# Fitting a helical minibinder to an actinomycete globin

A phenylalanine on a loop of the target, a globin domain-containing protein from Actinomycetes, marks this site: the first and fourth helices of a 63-residue minibinder meet around its ring.

Target sequence: MGEVLPMDARKLKDNFALVGANGVDVAEYFYADLFAREPRLRSMFPAAMAKQHEVLLAALSQIVSSVDDPDALVPFLRDLGRRHHGFGVAADHYAPVGASLLATLAHFSGPAWNADLERDWTAAYGVVAQVMTEAAAEPVS

Starting binder: SPADRAFGIYFIFLQIQIELDDGELFKETINSPDFRKYYRTAPPEQQRLIDEMIRYWRENYEQ

Predicted starting complex, target first:
Amino acid sequence: MGEVLPMDARKLKDNFALVGANGVDVAEYFYADLFAREPRLRSMFPAAMAKQHEVLLAALSQIVSSVDDPDALVPFLRDLGRRHHGFGVAADHYAPVGASLLATLAHFSGPAWNADLERDWTAAYGVVAQVMTEAAAEPVS
Amino acid sequence: SPADRAFGIYFIFLQIQIELDDGELFKETINSPDFRKYYRTAPPEQQRLIDEMIRYWRENYEQ
């Protein structure tokens, strides 16, 4: 069992279920927070965001459901990361996305949010971003 | 640059539209007036990358 992740998957899933009870409002908050961090992004997205919100929530749910199954998750993330590199996505592009995600989780968790959850979510996102960037970082020189 | 950073982040979400809902949202995006306006005014390098992403989508999802 060399692929046990350094975070408590059940705790993450339970927290996400709590947050997810808010439905697409979660995705709405996430994008509002992201656009505040990266104002130039807003004009690249359509004025009507309902479909964007639905797709984001579904994607987050799918990733969280696999957080304790690295045999399924890691190959998927590696393949996605290689394609992102081909389209010019670099490692530091994931950081604002992660910051917005954590802010969103904290907001909807309310009193349930604590330092342990923040550490575990930060670690989980860090693993995701690292897997994707390692897959993309073929030697260049 | 802040513009290059925003474009890179935007591409993360374009890829999500392709990979995670079988490309349906991406199809809506590239056919929208807002996207066409953005594309027409985008720098040539961004246009080239978008062209490559559209080609990838057509080859793998448009059936």

That ring is target Phe87. All structures here are computed, and each verdict on binding is a prediction from a modeled interface, with nothing measured. Every step mutates the incumbent, the best binder so far, and only improvements carry forward.

## Helix 1 and its neighbors

Step 1 mutates Tyr10 to Leu, Gln15 to Phe and Glu19 to Phe. Tyr10 lies against target Met44 and Phe45, hydrogen-bonding to the Met44 backbone. Gln15 meets target Arg83 and His84, while Glu19 touches Leu80 and salt-bridges to Arg83. Against the incumbent, the variant is predicted to bind more weakly. No reliable pose emerges, so lost polar pairing is only a possible cause.

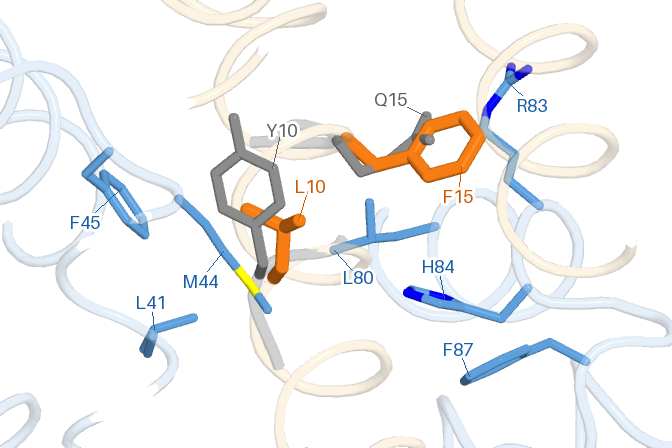
Gln15 to Phe and Tyr10 to Leu, with old side chains gray, new ones orange and target residues, including Met44 and Arg83, blue. Here and below, any dashes link polar atoms that lie close in one sampled model; a bond that most other predictions lack is treated as absent in the text.

Step 2 changes Pro2, which grazes target Arg40, to Glu. With it, the modeled binder appears to hold just as tightly. Glu2 finds no lasting partner, and a new salt bridge from binder Asp21 to target Lys51 brings no evident benefit.

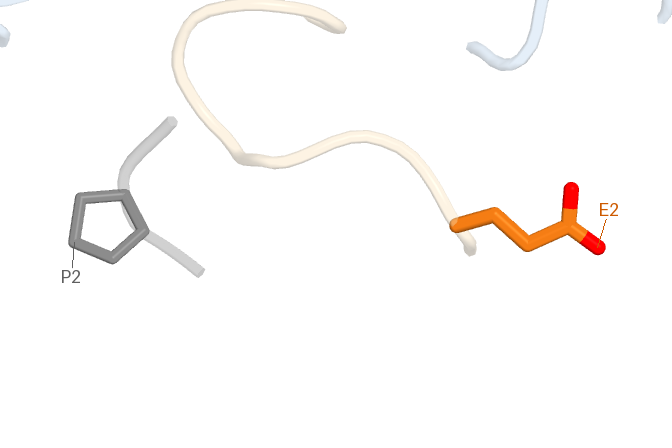
Pro2 to Glu, with the old binder overlaid on the new pose and no target residue near enough to draw.

Step 3 takes the same Pro2 to Tyr. The predicted outcome for target engagement is no change. Tyr2 reaches target Phe87 and Gly88 and the Asp21 bridge appears again, but binder Met53 leaves Phe87. This end of the helix seems to contribute little.

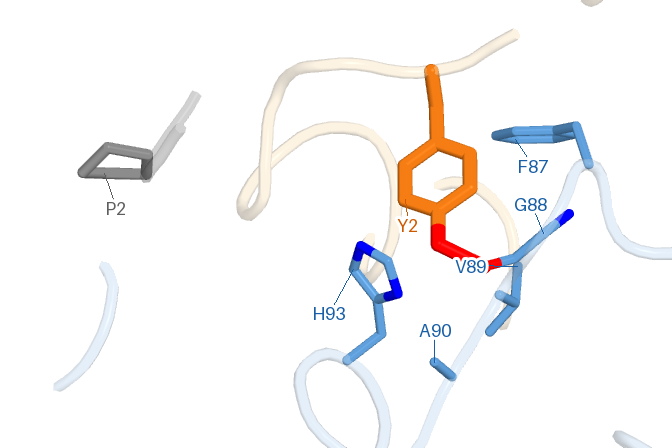
Pro2 to Tyr near target Phe87 and Gly88, with the old binder overlaid on the new pose.

Step 4 mutates Gly8, in faint contact with target Val89 and His93, to Asn. This yields a binder computed to match the incumbent. Asn8 hydrogen-bonds to target His93 and, through its backbone, His84. Neighboring binder residues gain some contacts and lose others, which may offset those bonds.

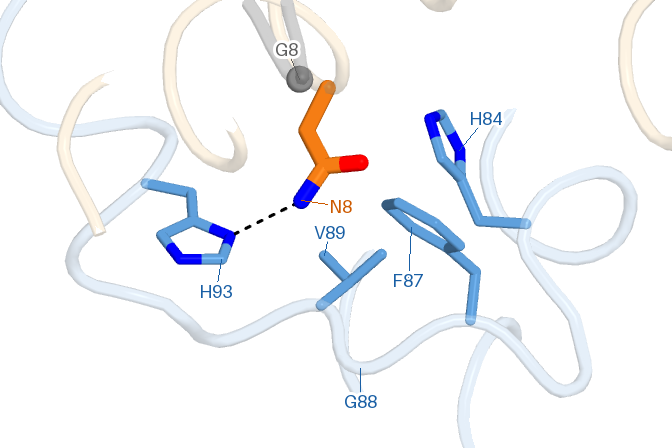
Gly8 to Asn beside target His84, Phe87 and His93.

Step 5 combines Gln15 to His, Thr29 to Ser and Glu52 to Tyr. Gln15 rests on target Arg83 and His84, while Thr29 skims target Gln52 and binder Glu52 skims target Gly86 and Phe87. Predicted binding is judged worse than the incumbent's. His15 keeps the same partners and the others remain marginal, so the contacts do not explain the loss.

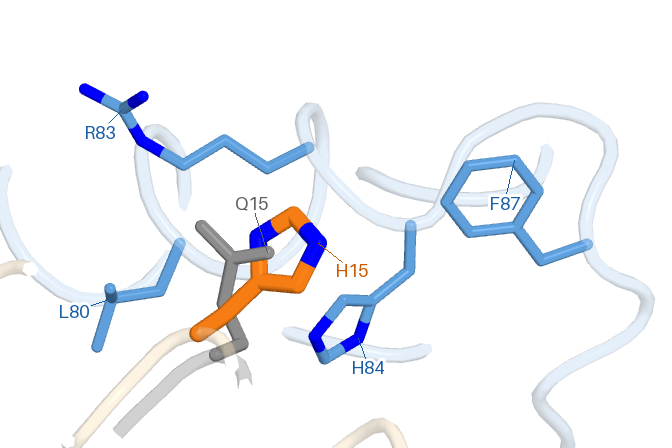
Gln15 to His beside target Arg83 and His84.

Step 6 mutates Ala6 to Gly, Phe7 to Ile and Ile9 to Val. On the target, Ala6 meets Arg40 and Leu41, Phe7 brushes Met44, and Ile9 nestles among Glu38, Leu41, His93 and Pro96. The modeled interface is plausibly far less stable, and there is no dependable pose. Smaller side chains may leave gaps, and glycine may loosen the helix, but no single mutation can be blamed.

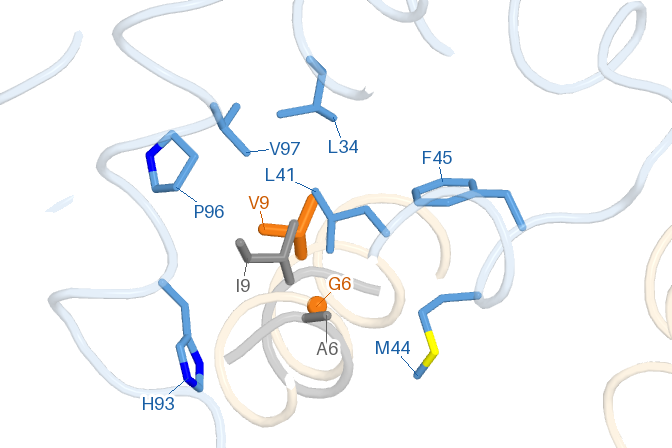
Ile9 to Val and Ala6 to Gly near target Leu41, His93 and Pro96.

Step 7 makes Arg5 to Lys, Ile12 to His and Met53 to Trp. Arg5 salt-bridges to target Glu38, Ile12 sits among target His84, Val89, His93 and Tyr94, and Met53 touches target Phe87. Compared with the incumbent, this variant is expected to bind more weakly. Lys5 keeps the bridge, His12 hydrogen-bonds to both histidines but loses Val89, and Trp53 moves to target Arg83. The new polar bonds may not repay the disturbed nonpolar packing.

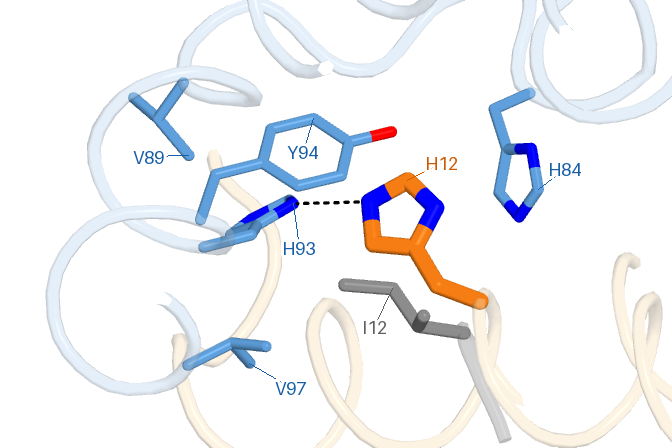
Ile12 to His among target His84, Val89, His93 and Tyr94.

## The rim and the target's loops

Step 8 trims binder Glu52, at the fringe of target Gly86 and Phe87, to Ala. The binder appears to hold just as tightly in the prediction. Ala52 makes no steady contact, suggesting that the glutamate is dispensable.

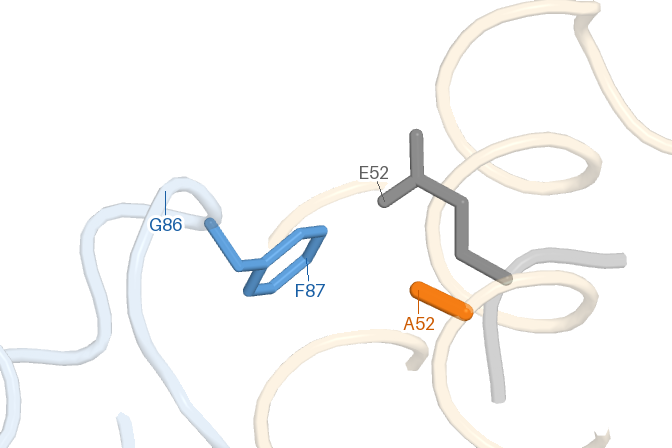
Glu52 to Ala near target Gly86 and Phe87.

Step 9 changes Asp34 on helix 3, which only just reaches target Pro46 and Ala47, to Glu. The computed outcome is an improvement, and this variant becomes the incumbent. Glu34 settles against target Phe45 and Pro46 and hydrogen-bonds to the Ala47 backbone. The extra methylene probably lets the same charged group reach the loop.

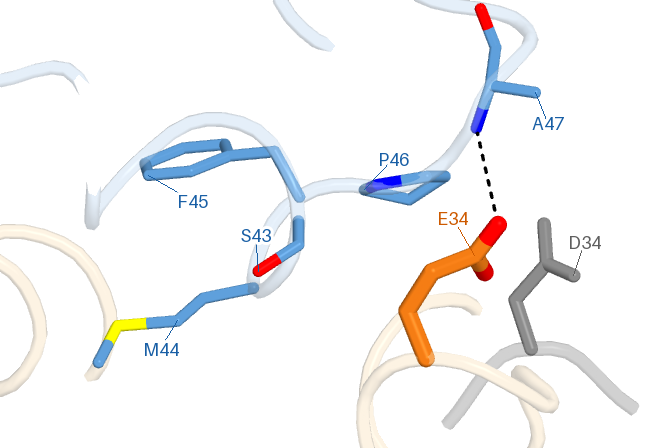
Asp34 to Glu beside target Phe45, Pro46 and Ala47.

Step 10 mutates Asp4, lightly touching target Phe87 and His93, to Gly. The result is a binder predicted to equal the incumbent. Gly4 still grazes His93, so the side chain apparently adds little.

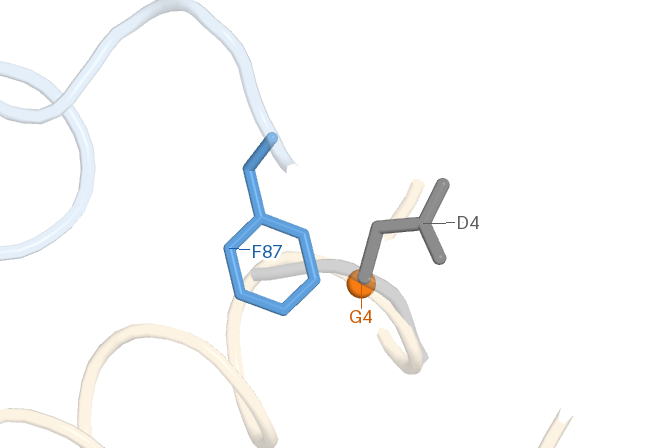
Asp4 to Gly near target Phe87.

## The middle of helix 1

Step 11 changes Ile9, seated among target Glu38, Leu41, His93 and Pro96, to Asn. The interface is predicted to be far less stable. No trustworthy pose results, but since the residues are similar in size, the likely problem is a polar amide in a spot suited to hydrocarbon.

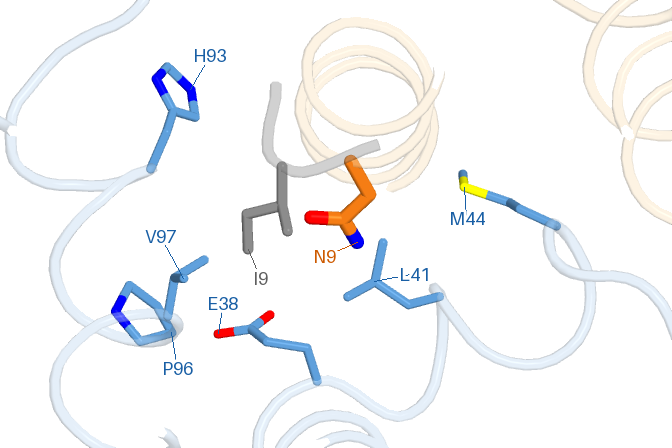
Ile9 to Asn, overlaid on the earlier pose, near target Leu41, His93 and Pro96.

Step 12 mutates Phe13, enclosed by target Phe30, Tyr31, Leu34, Phe45 and Val97, to Tyr. Set against the incumbent, the variant binds far more weakly in the model. Tyr13 retains only Phe45 from that pocket and hydrogen-bonds to target Gln52. Burying a hydroxyl among nonpolar groups is costly, which probably displaces the ring.

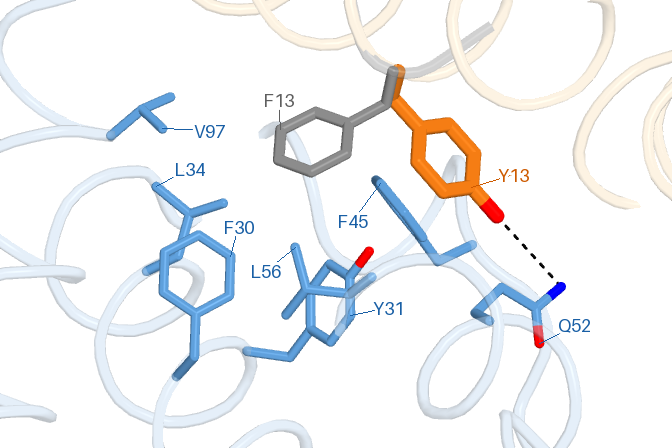
Phe13 to Tyr with target Phe30, Tyr31, Leu34, Phe45 and Gln52.

## Around target Arg83 and Val55

Step 13 combines Glu19 to Phe, Leu25 to Thr and Tyr56 to Phe. Glu19 touches target Leu80, Leu25 covers target Lys51, Gln52 and Val55, and Tyr56 leans on target Arg83. Together they yield a far looser predicted binder, with no convincing pose. Phe19 also appears in step 1, but it is never tested alone, and shrinking Leu25 could matter as much.

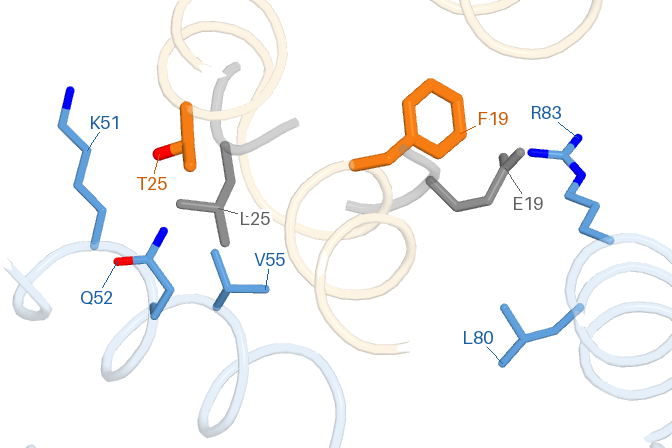
Leu25 to Thr and Glu19 to Phe near target Lys51, Val55, Leu80 and Arg83.

Step 14 makes Phe11 to Met, Gln15 to Trp and Glu24 to Gly. Phe11 contacts target His84 and Phe87, Gln15 meets His84 and hydrogen-bonds to the target's Arg83 backbone, and Glu24 has no steady partner. Computed binding is judged better, so all three join the incumbent. Met11 keeps Phe87, Trp15 spans Arg83, His84 and Phe87, and binder Tyr56 gains a hydrogen bond to Arg83. Gly24 stays off the target. Repacking near Phe87 may help, though this step cannot apportion credit.

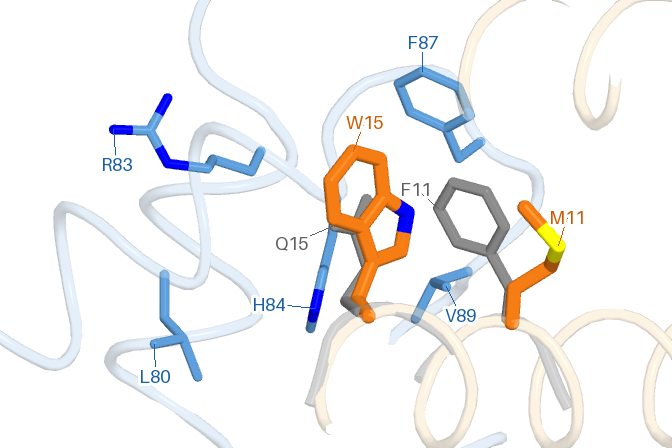
Gln15 to Trp and Phe11 to Met beside target Arg83, His84 and Phe87.

Step 15 mutates Ile9 to Asn, Asp21 to Ile and Leu49 to Glu. Ile9 occupies its niche by target Leu41 and Pro96, Asp21 touches target Val55, and Leu49 meets target Phe87. The modeled interface is plausibly much less stable, and its pose is uncertain. Given step 11, Asn9 could account for this alone.

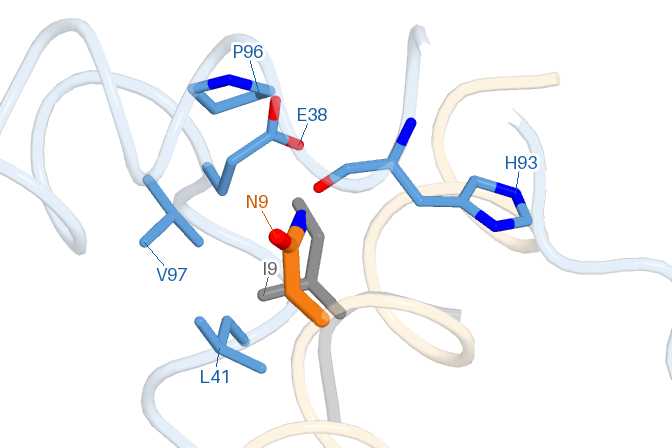
Ile9 to Asn among target Glu38, Leu41, His93 and Pro96.

Step 16 returns Trp15, lying across target Arg83, His84 and Phe87, to Gln. Variant and incumbent are predicted to bind about equally, so Trp15 stays. Gln15 reaches the same partners. The gain in step 14 therefore probably owes more to Met11, Gly24 or both than to the conspicuous tryptophan.

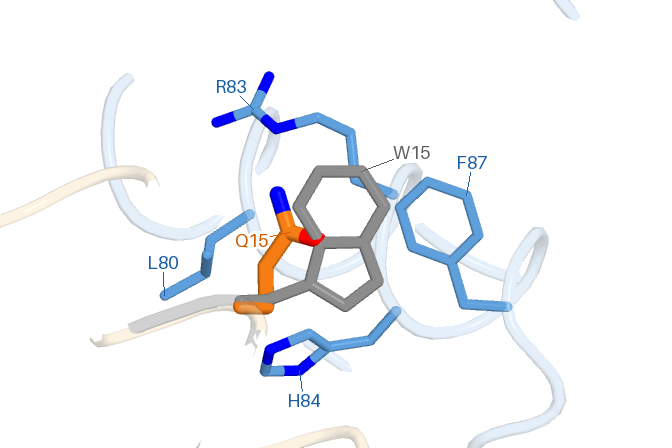
Trp15 to Gln beside target Arg83, His84 and Phe87.

Step 17 changes Leu20, which in the incumbent touches target Ala59, to Phe. With it, the modeled binder appears to hold more tightly, and the mutation is kept. Phe20 extends from Ala59 to target Gln62, Ile63, Phe76 and Leu80. Filling this mostly nonpolar patch seems to outweigh the packing that binder Trp15 and Glu19 lose against target Arg83.

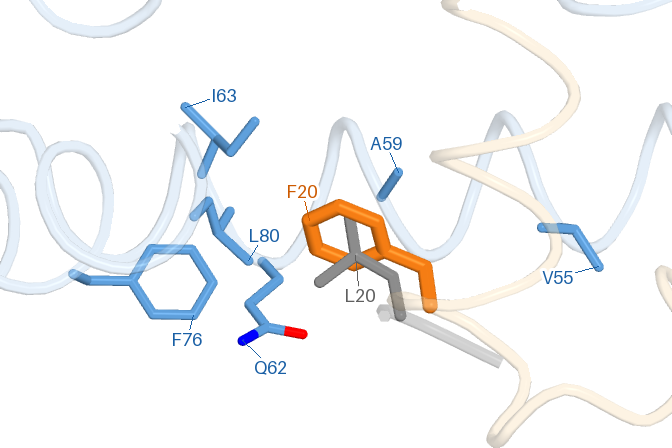
Leu20 to Phe among target Ala59, Gln62, Ile63, Phe76 and Leu80.

## The whole interface

The best design carries Phe11 to Met, Gln15 to Trp, Leu20 to Phe, Glu24 to Gly and Asp34 to Glu. Its predicted binding is far better than the start's, and its interface is modeled with confidence.

Final binder: SPADRAFGIYMIFLWIQIEFDDGGLFKETINSPEFRKYYRTAPPEQQRLIDEMIRYWRENYEQ

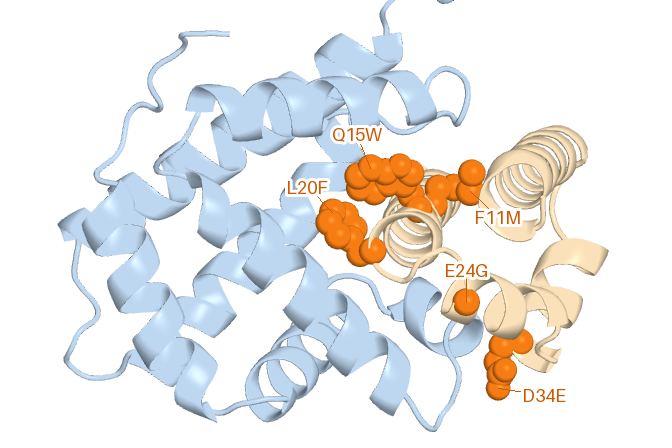
The final complex, with the target pale blue, the binder pale orange and side chains that differ from the start as orange spheres.

The predictions favor a nonpolar face on binder helix 1: Ile9 against target Leu41 and Pro96, Phe13 in the aromatic pocket, Phe20 by target Ile63 and Phe76, and probably Ile12. At the rim, they prefer Glu to Asp at binder position 34, facing the target's Pro46 loop. Met11 and Gly24 are best kept together, while position 15 accepts Gln or Trp. Binder Arg5, Tyr10, Glu19, Leu25 and Tyr56 make plausible supporting contacts, though they are changed only in groups.

Binder positions 2, 4, 8 and 52 tolerate the single mutations tried. The clearest things to avoid are an amide at position 9 and a ring hydroxyl at position 13, where even a new hydrogen bond does not rescue predicted binding.